# Tuning a minibinder against an L,D-transpeptidase domain

The surface this binder covers is a hydrophobic patch bordered by a short acidic helix, a run of loops and the target's C-terminal strand. The target is an L,D-TPase catalytic domain-containing protein from Pseudomonadota, and the binder is an 85-residue minibinder that presents four strands to it. Nothing here comes from a binding experiment: all structures and effects are computed.

Target: MIAATDKREGDGRSPAGRWPIRYVFYRPDRVAPPQTALKLVPLSPDDGWSDDPAAPDYNTHVKLPYVPSHEKLWRDDHVYDVIVVLGHNDDPPVPGMGSAIFFHLARPDYSGTEGCVAVAISDMLEFLREAQPGDEVEIR

Starting binder: MSFEEMMRILEREKRRIVREREREGYRVISIRMGVDKDGNLRLQMTFLSRTRSRRVMHFFHVMVDKDGNVEIQEFIFRSKRRRRQ

Predicted complex (target, then binder):
């Protein structure tokens, strides 16, 4: 956990604070569209997320191929079968202050969850049923 | 330290968190436990506070490392939506 003003790209830490809920990605080949009032975006293999502080579209959804540094959202594991995008450093993005702060699914061993918030799918689906556009989440 | 010592620390933290959350009117809806590739213990718990006006979900992620350090991350969702009349 780190204060939002101290968060830096690549530090592996979750930014403390209150963040708007933006929208939701899901794997349409793996999960039924979640029941939710939030905007749903089905993932495809060409979906990425820019994490290159030098890119003009840093910390946004991008389509592949994409030359600057990025994260691929279509993964072989299941952690991105559902992704909730949080409004950290996105209005506007400040280069280097962090990107890709997601609320997503946990690995079975919970490894690699630093910098993001992860839960089991049943807990995620419960959250999605309750969340509304304009809602926020607090990271402590 | 030993796995048994790490587990004692994790269990103590789990009991403390559950007791405090139940005292505040939350109900535990999930508890999950794992060991990561570095040998750290991880515990994820989700609590639900059910009220007539608003729902609150409170997520905890607890890590205990091989040195006995404890890290706790909390993620809190408070629904702005009122329950139906």
């Amino acid at each position: 956990m780190i204060a939002a003003t101290d968060k830096r790209e690549g530090d592996g830490r979750s930014p403390a604070g209150r963040w708007p809920i933006r929208y939701v990605f899901y794997r349409p080949d793996r999960v039924a569209p979640p029941q939710t009032a939030l905007k749903l975006v089905p993932l495809s293999p060409d979906d990425g997320w820019s994490d290159d502080p030098a890119a003009p579209d840093y910390n946004t959804h991008v389509k592949l191929p994409y030359v600057p540094s990025h994260e691929k959202l279509w993964r072989d594991d299941h952690v991105y079968d559902v992704i909730v995008v949080l409004g950290h450093n996105d209005d506007p993005p400040v280069p280097g202050m962090g990107s890709a702060i997601f609320f997503h699914l946990a690995r079975p061993d919970y490894s690699g969850t630093e910098g993001c918030v992860a839960v089991a799918i049943s807990d995620m689906l419960e959250f999605l049923r309750e969340a509304q556009p304009g809602d926020e989440v607090e990271i402590r | 330290m030993s796995f048994e010592e790490m587990m004692r620390i994790l269990e103590r933290e789990k009991r403390r968190i559950v007791r405090e959350r139940e005292r505040e009117g939350y109900r535990v809806i999930s508890i999950r436990m794992g060991v990561d590739k570095d040998g750290n213990l991880r515990l994820q718990m989700t609590f639900l506070s059910r009220t007539r006006s608003r729902r609150v979900m409170h997520f905890f992620h607890v890590m205990v490392d091989k040195d006995g350090n404890v890290e706790i991350q909390e993620f809190i969702f408070r629904s702005k939506r009122r329950r139906r009349q």

Binder strand 4 pairs with the target's last strand through backbone hydrogen bonds, from E74 to target R140 and from I76 to target E138. Binder F59, F75 and F77 cover the patch, which includes target F103, V117, V119, F127 and V137. Each trial alters the reference, the best design so far, and is compared with it.

## Trial 1: E74R and F75Q

With E74R and F75Q together, predicted affinity decreases. R74 keeps the backbone bond to target R140 but loses the salt bridge and side-chain contact. Q75 brings a polar amide among target V117, V137 and I139 and no longer reaches F103. Either substitution could be responsible.

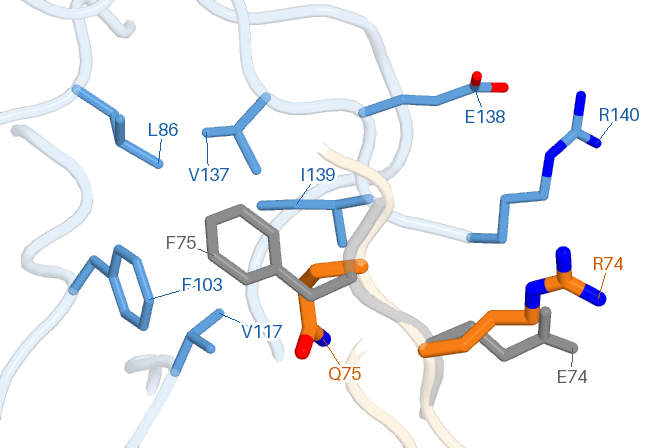
E74R and F75Q near target F103, V117, V137 and R140, with old side chains gray, new ones orange and target residues blue. Each close-up shows one of several predicted models, with close polar atoms joined by dashes; the text goes by what most predictions agree on, which may be fewer bonds.

## Trial 2: E74G

The modelled interface deteriorates with E74G. Only the backbone bond to target R140 survives, and new contacts from binder R42 to the target's Y110–T113 loop do not compensate. Strand pairing alone appears insufficient here.

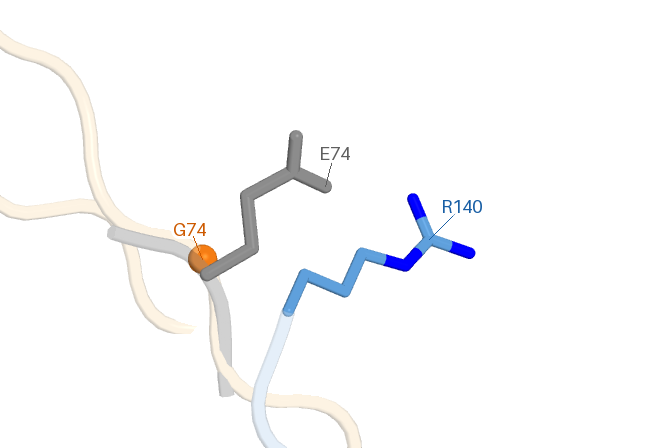
E74G beside target R140.

## Trial 3: R78Y

R78Y, on strand 4, decreases predicted affinity. The arginine sits close to the like charge of target R140, so replacing it might seem helpful, but tyrosine only grazes the surrounding residues. Possibly the positive charge suits the nearby acidic target residues D135, E136 and E138.

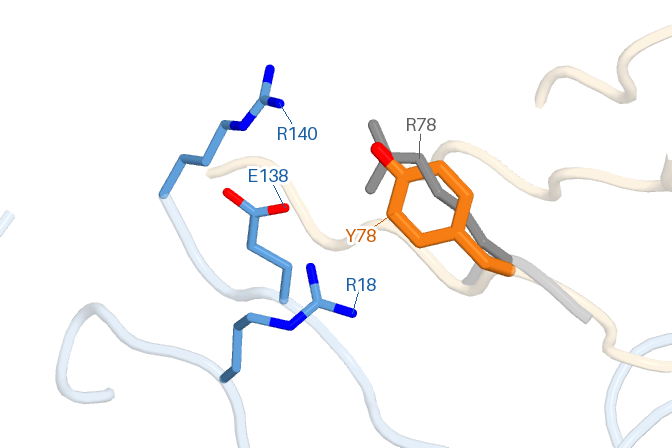
R78Y with target R18, E138 and R140.

## Trial 4: H61L and K80A

Combining H61L and K80A leaves predicted affinity about level. On strand 3, leucine meets target V117, where histidine only brushed Y110. In the loop, alanine gives up lysine's hydrogen bond to the backbone of target G134 and most of its contact with D135. The effects may be small or may cancel.

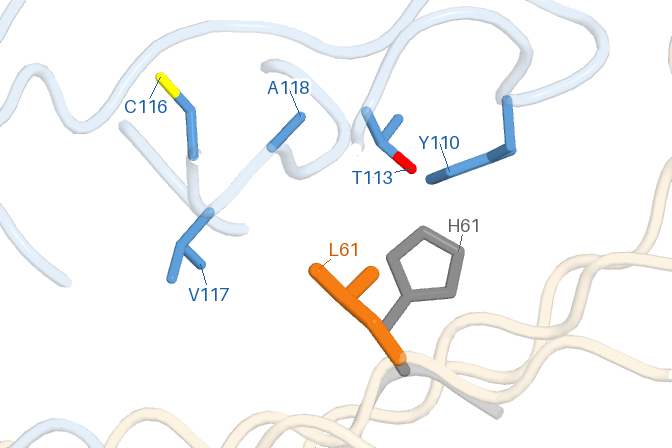
H61L near target Y110, C116, V117 and A118.

## Trial 5: E74W

E74W makes no appreciable difference to the modelled interface. The salt bridge goes, but tryptophan keeps the backbone bond and lies against target R140. Aromatic rings suit arginine's flat guanidinium group, which may offset the lost charge.

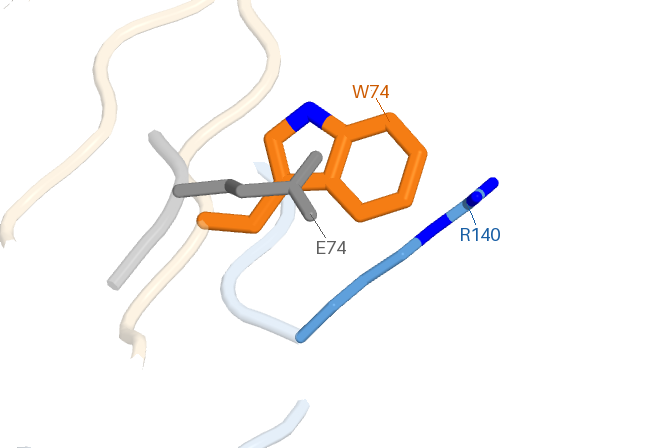
E74W beside target R140.

## Trial 6: H58W

Predicted affinity increases with H58W. This strand 3 histidine has no lasting contact with the target, and tryptophan merely skims target R140, so the contacts do not explain the gain. The reference now carries W58.

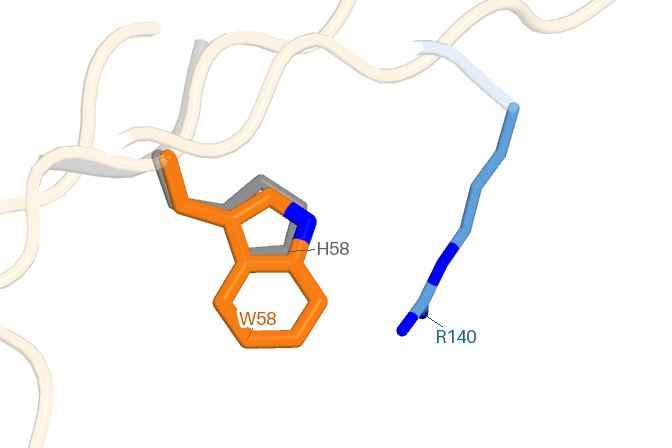
H58W and target R140.

## Trial 7: D36E

The modelled interface is much the same after D36E. On strand 1, aspartate rests against target S111, whereas the longer glutamate makes only glancing contact with Y110, S111 and G112. That peripheral contact seems to matter little.

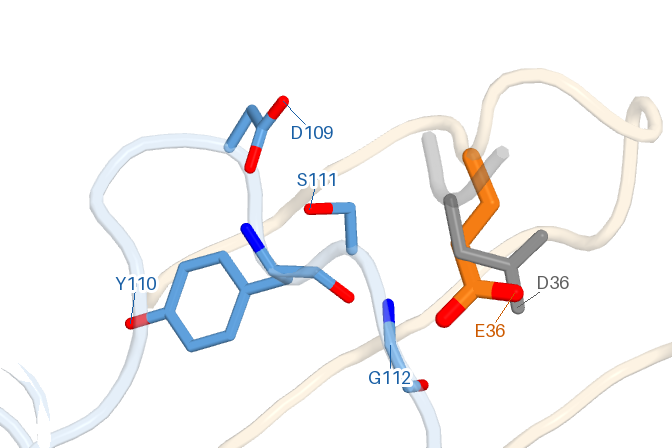
D36E by the target loop from D109 to G112.

## Trial 8: F59Y

F59Y makes the modelled interface deteriorate. The ring, on strand 3, still meets target F103 and V119, but its new hydroxyl finds no hydrogen-bond partner on the target, a likely cost in hydrophobic surroundings. Binder R32 and D36 also lose contacts, and binder R81 trades a salt bridge for a hydrogen bond.

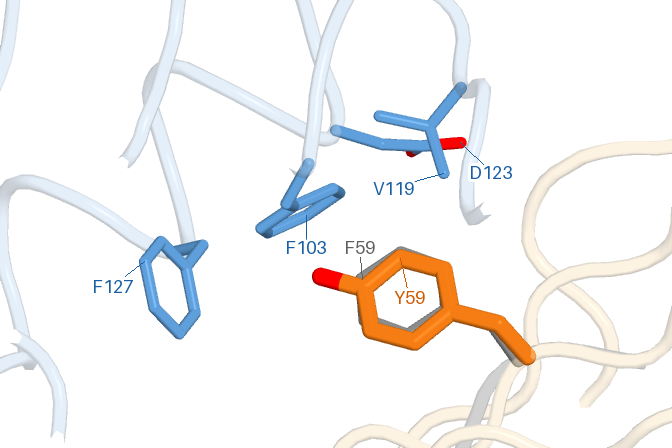
F59Y among target F103, V119, D123 and F127.

## Trial 9: E74Q

Predicted affinity holds steady with E74Q. Glutamine matches glutamate's length and keeps both the backbone bond and side-chain contact with target R140. As with tryptophan, the salt bridge appears dispensable.

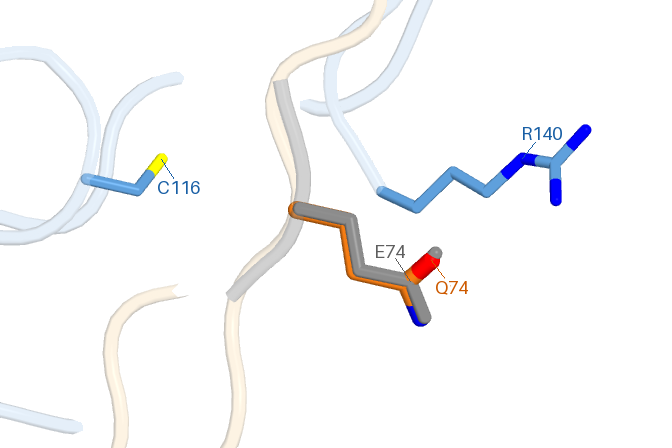
E74Q with target C116 and R140.

## Trial 10: E74D

Shortening the same side chain, E74D, decreases predicted affinity. Aspartate retains every kind of contact with target R140, including the salt bridge. Elsewhere, binder F77 loses target V137 while binder R42 and H61 gain contacts. Perhaps the shorter reach shifts the strand, but the local contacts offer no clear cause.

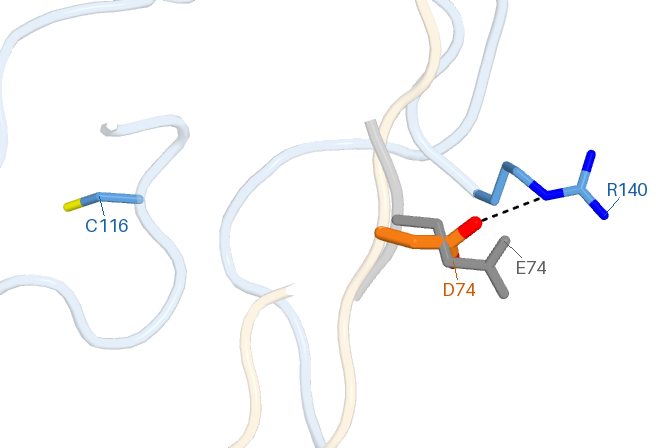
E74D with target C116 and R140.

## Trial 11: E74S and R81S

The modelled interface deteriorates when E74S is paired with R81S. S74 keeps only the backbone bond to target R140. In the loop, S81 loses arginine's salt bridge to target E130 and its contact with Q132. The result resembles that of glycine at 74, though the two substitutions cannot be separated.

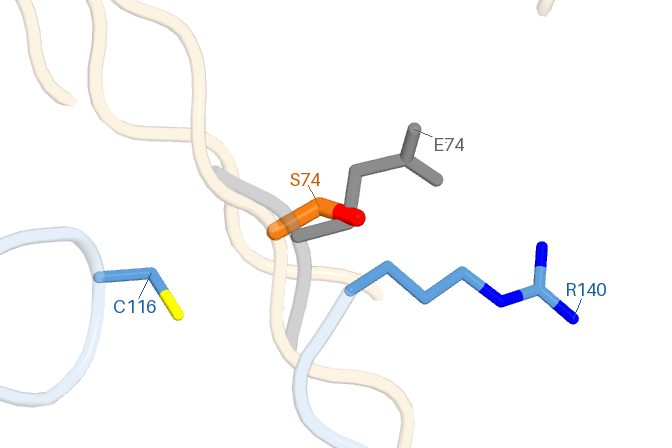
E74S with target C116 and R140.

## Trial 12: R55Y and F75M

Together, R55Y and F75M increase predicted affinity. On strand 3, tyrosine replaces salt bridges to target E126 and E130 with a hydrogen bond to E126 and close contact with both. Methionine touches the same target residues as phenylalanine (F103, C116, V117, V137 and I139), and its flexibility may ease the fit. Neither can be credited alone, and both pass into the reference.

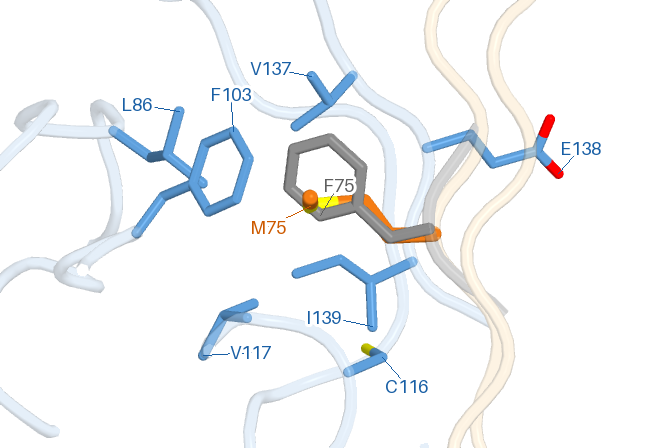
F75M among target F103, C116, V117, V137 and I139.

## Trial 13: H61Y

H61Y has little effect on predicted affinity. Histidine lies against target G115 and C116 in this reference, while tyrosine meets A118 and hydrogen-bonds to its backbone. Binder R42, M75 and K80 lose contacts, perhaps offsetting the new bond.

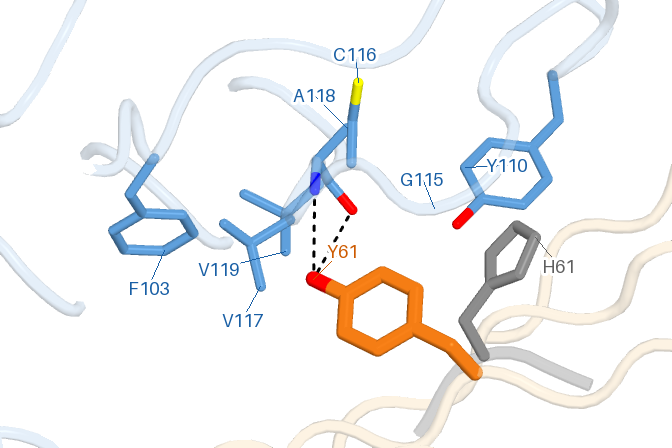
H61Y near target G115, C116, V117 and A118.

## Trial 14: I76Y

With I76Y, the modelled interface is essentially unchanged. Tyrosine preserves the backbone pairing with target E138 and the contact with R140, so the larger ring seems to be accommodated without adding anything.

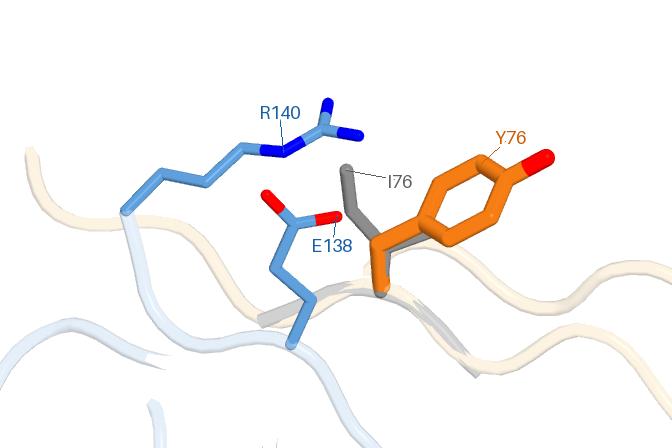
I76Y beside target E138 and R140.

## Trial 15: W58D

Predicted affinity stays about the same with W58D, although the faint contact with target R140 disappears. This argues against a specific need for tryptophan. The earlier gain might reflect removing histidine, but the reference has changed since then. W58 stays.

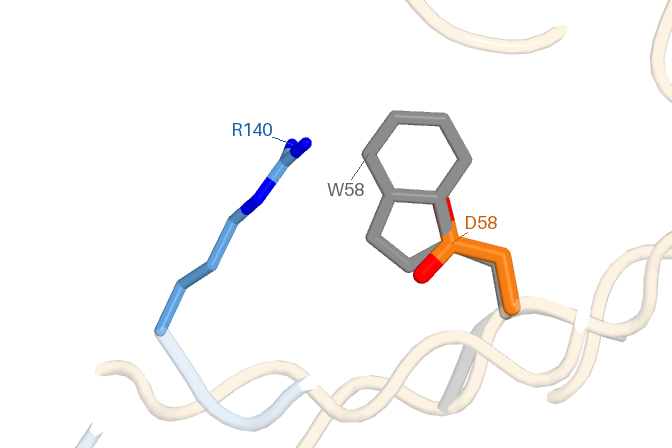
W58D and target R140.

## Trial 16: I76N

I76N is also neutral for the modelled interface. Asparagine gives up contact with target R140, adds a hydrogen bond to E138 and keeps the backbone pairing. That pairing, shared by isoleucine, tyrosine and asparagine, is probably what counts here.

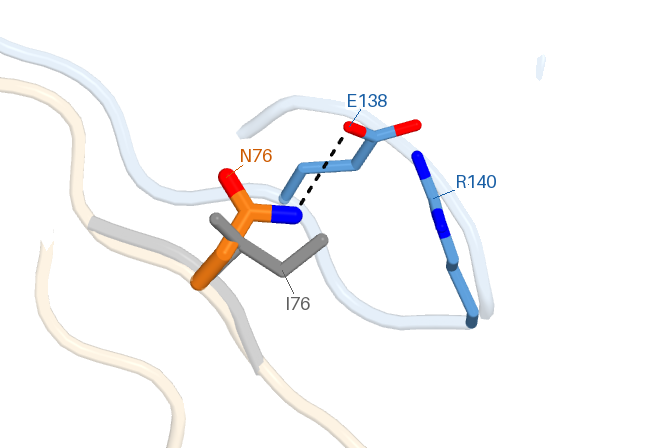
I76N beside target E138 and R140.

## Trial 17: R42N

The modelled interface improves with R42N. On strand 2, arginine's hydrogen bond to the backbone of target G112 gives way to asparagine's contact with Y110 and S111. Binder Q44 gains target V117 and V119, and binder F59 gains V117, while binder H61 and Q73 lose C116. The shorter side chain may let the sheet settle onto the hydrophobic patch. N42 joins the reference.

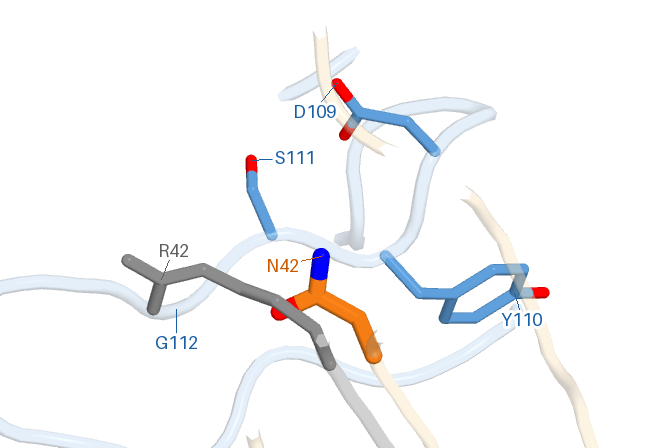
R42N by the target loop from D109 to G112.

## Trial 18: R81E

Reversing a loop charge with R81E leaves predicted affinity roughly where it was. Arginine's contact with target Q132 is lost, and glutamate finds no steady partner. Binder R50 gains a salt bridge to target E130, which may compensate.

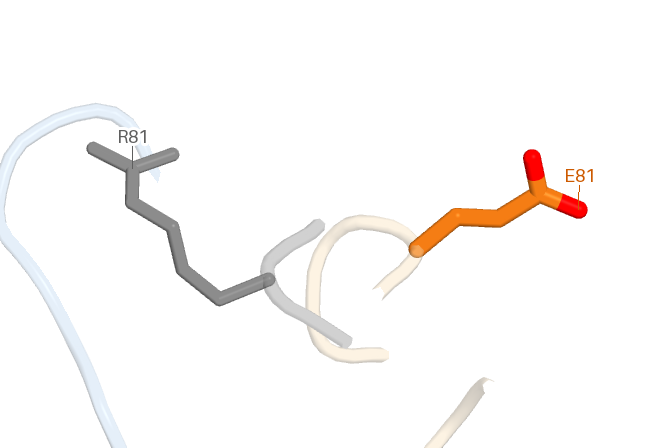
R81E, with the old binder laid onto the new pose and no target residue close enough to draw.

## Trial 19: K80F

K80F produces no clear change in the modelled interface. Lysine's hydrogen bonds to target G134 and D135 vanish, and phenylalanine makes no lasting contact. In keeping with the earlier trial containing K80A, these loop bonds appear to contribute little.

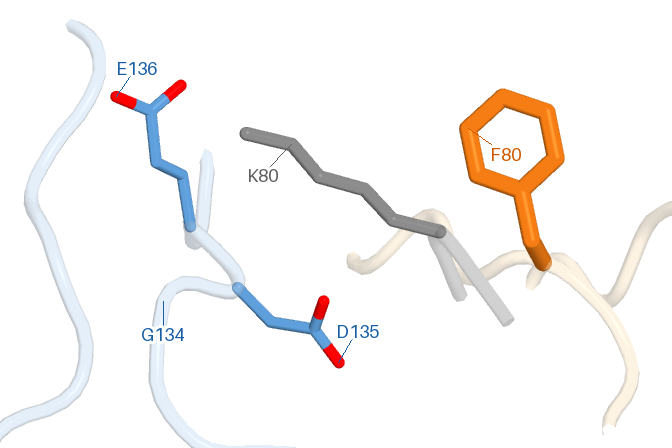
K80F near target G134, D135 and E136.

## The final design

The best design is the one from trial 17. It carries R42N, R55Y, H58W and F75M, and its predicted binding is far better than that of the starting design.

Final binder: MSFEEMMRILEREKRRIVREREREGYRVISIRMGVDKDGNLNLQMTFLSRTRSRYVMWFFHVMVDKDGNVEIQEMIFRSKRRRRQ

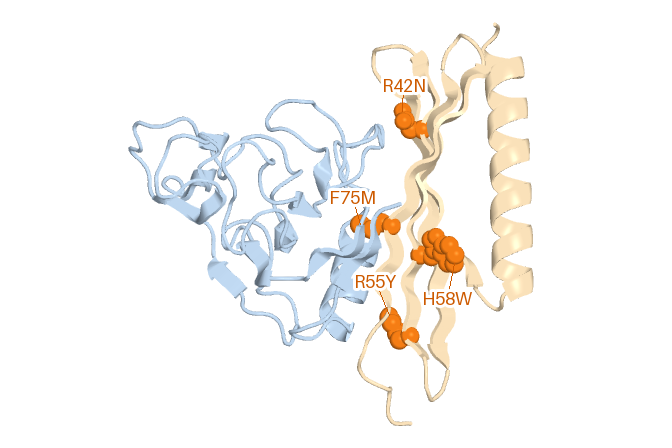
The final complex, with the target pale blue, the binder pale orange and the substituted side chains as orange spheres.

## What this target wants from a binder

The predictions favor a sheet that pairs with the target's last strand and covers the neighboring patch with nonpolar side chains. Binder F59, M75 and F77 form that core, although F77 was never varied. Phenylalanine is preferred to tyrosine at 59. Methionine at 75 belongs to a favorable pair of substitutions, and glutamine to an unfavorable one.

Binder positions 74 and 76 supply the backbone bonds. Position 76 accepts varied side chains, whereas 74 does best with glutamate, glutamine or tryptophan. Avoid glycine and aspartate there, and treat serine and arginine as suspect, since each appears only in an unfavorable pair.

Around the core, the models favor compact asparagine over arginine at binder position 42, against target Y110 and S111, and arginine over tyrosine at 78. Along the acidic helix, binder Y55 hydrogen-bonds to target E126, and the unvaried S30 and T46 bond to target D123. Tryptophan is preferred to histidine at 58, for reasons that remain unclear, while binder positions 36, 61, 80 and 81 appear tolerant. On this surface, a salt bridge alone is a poor guide to predicted affinity.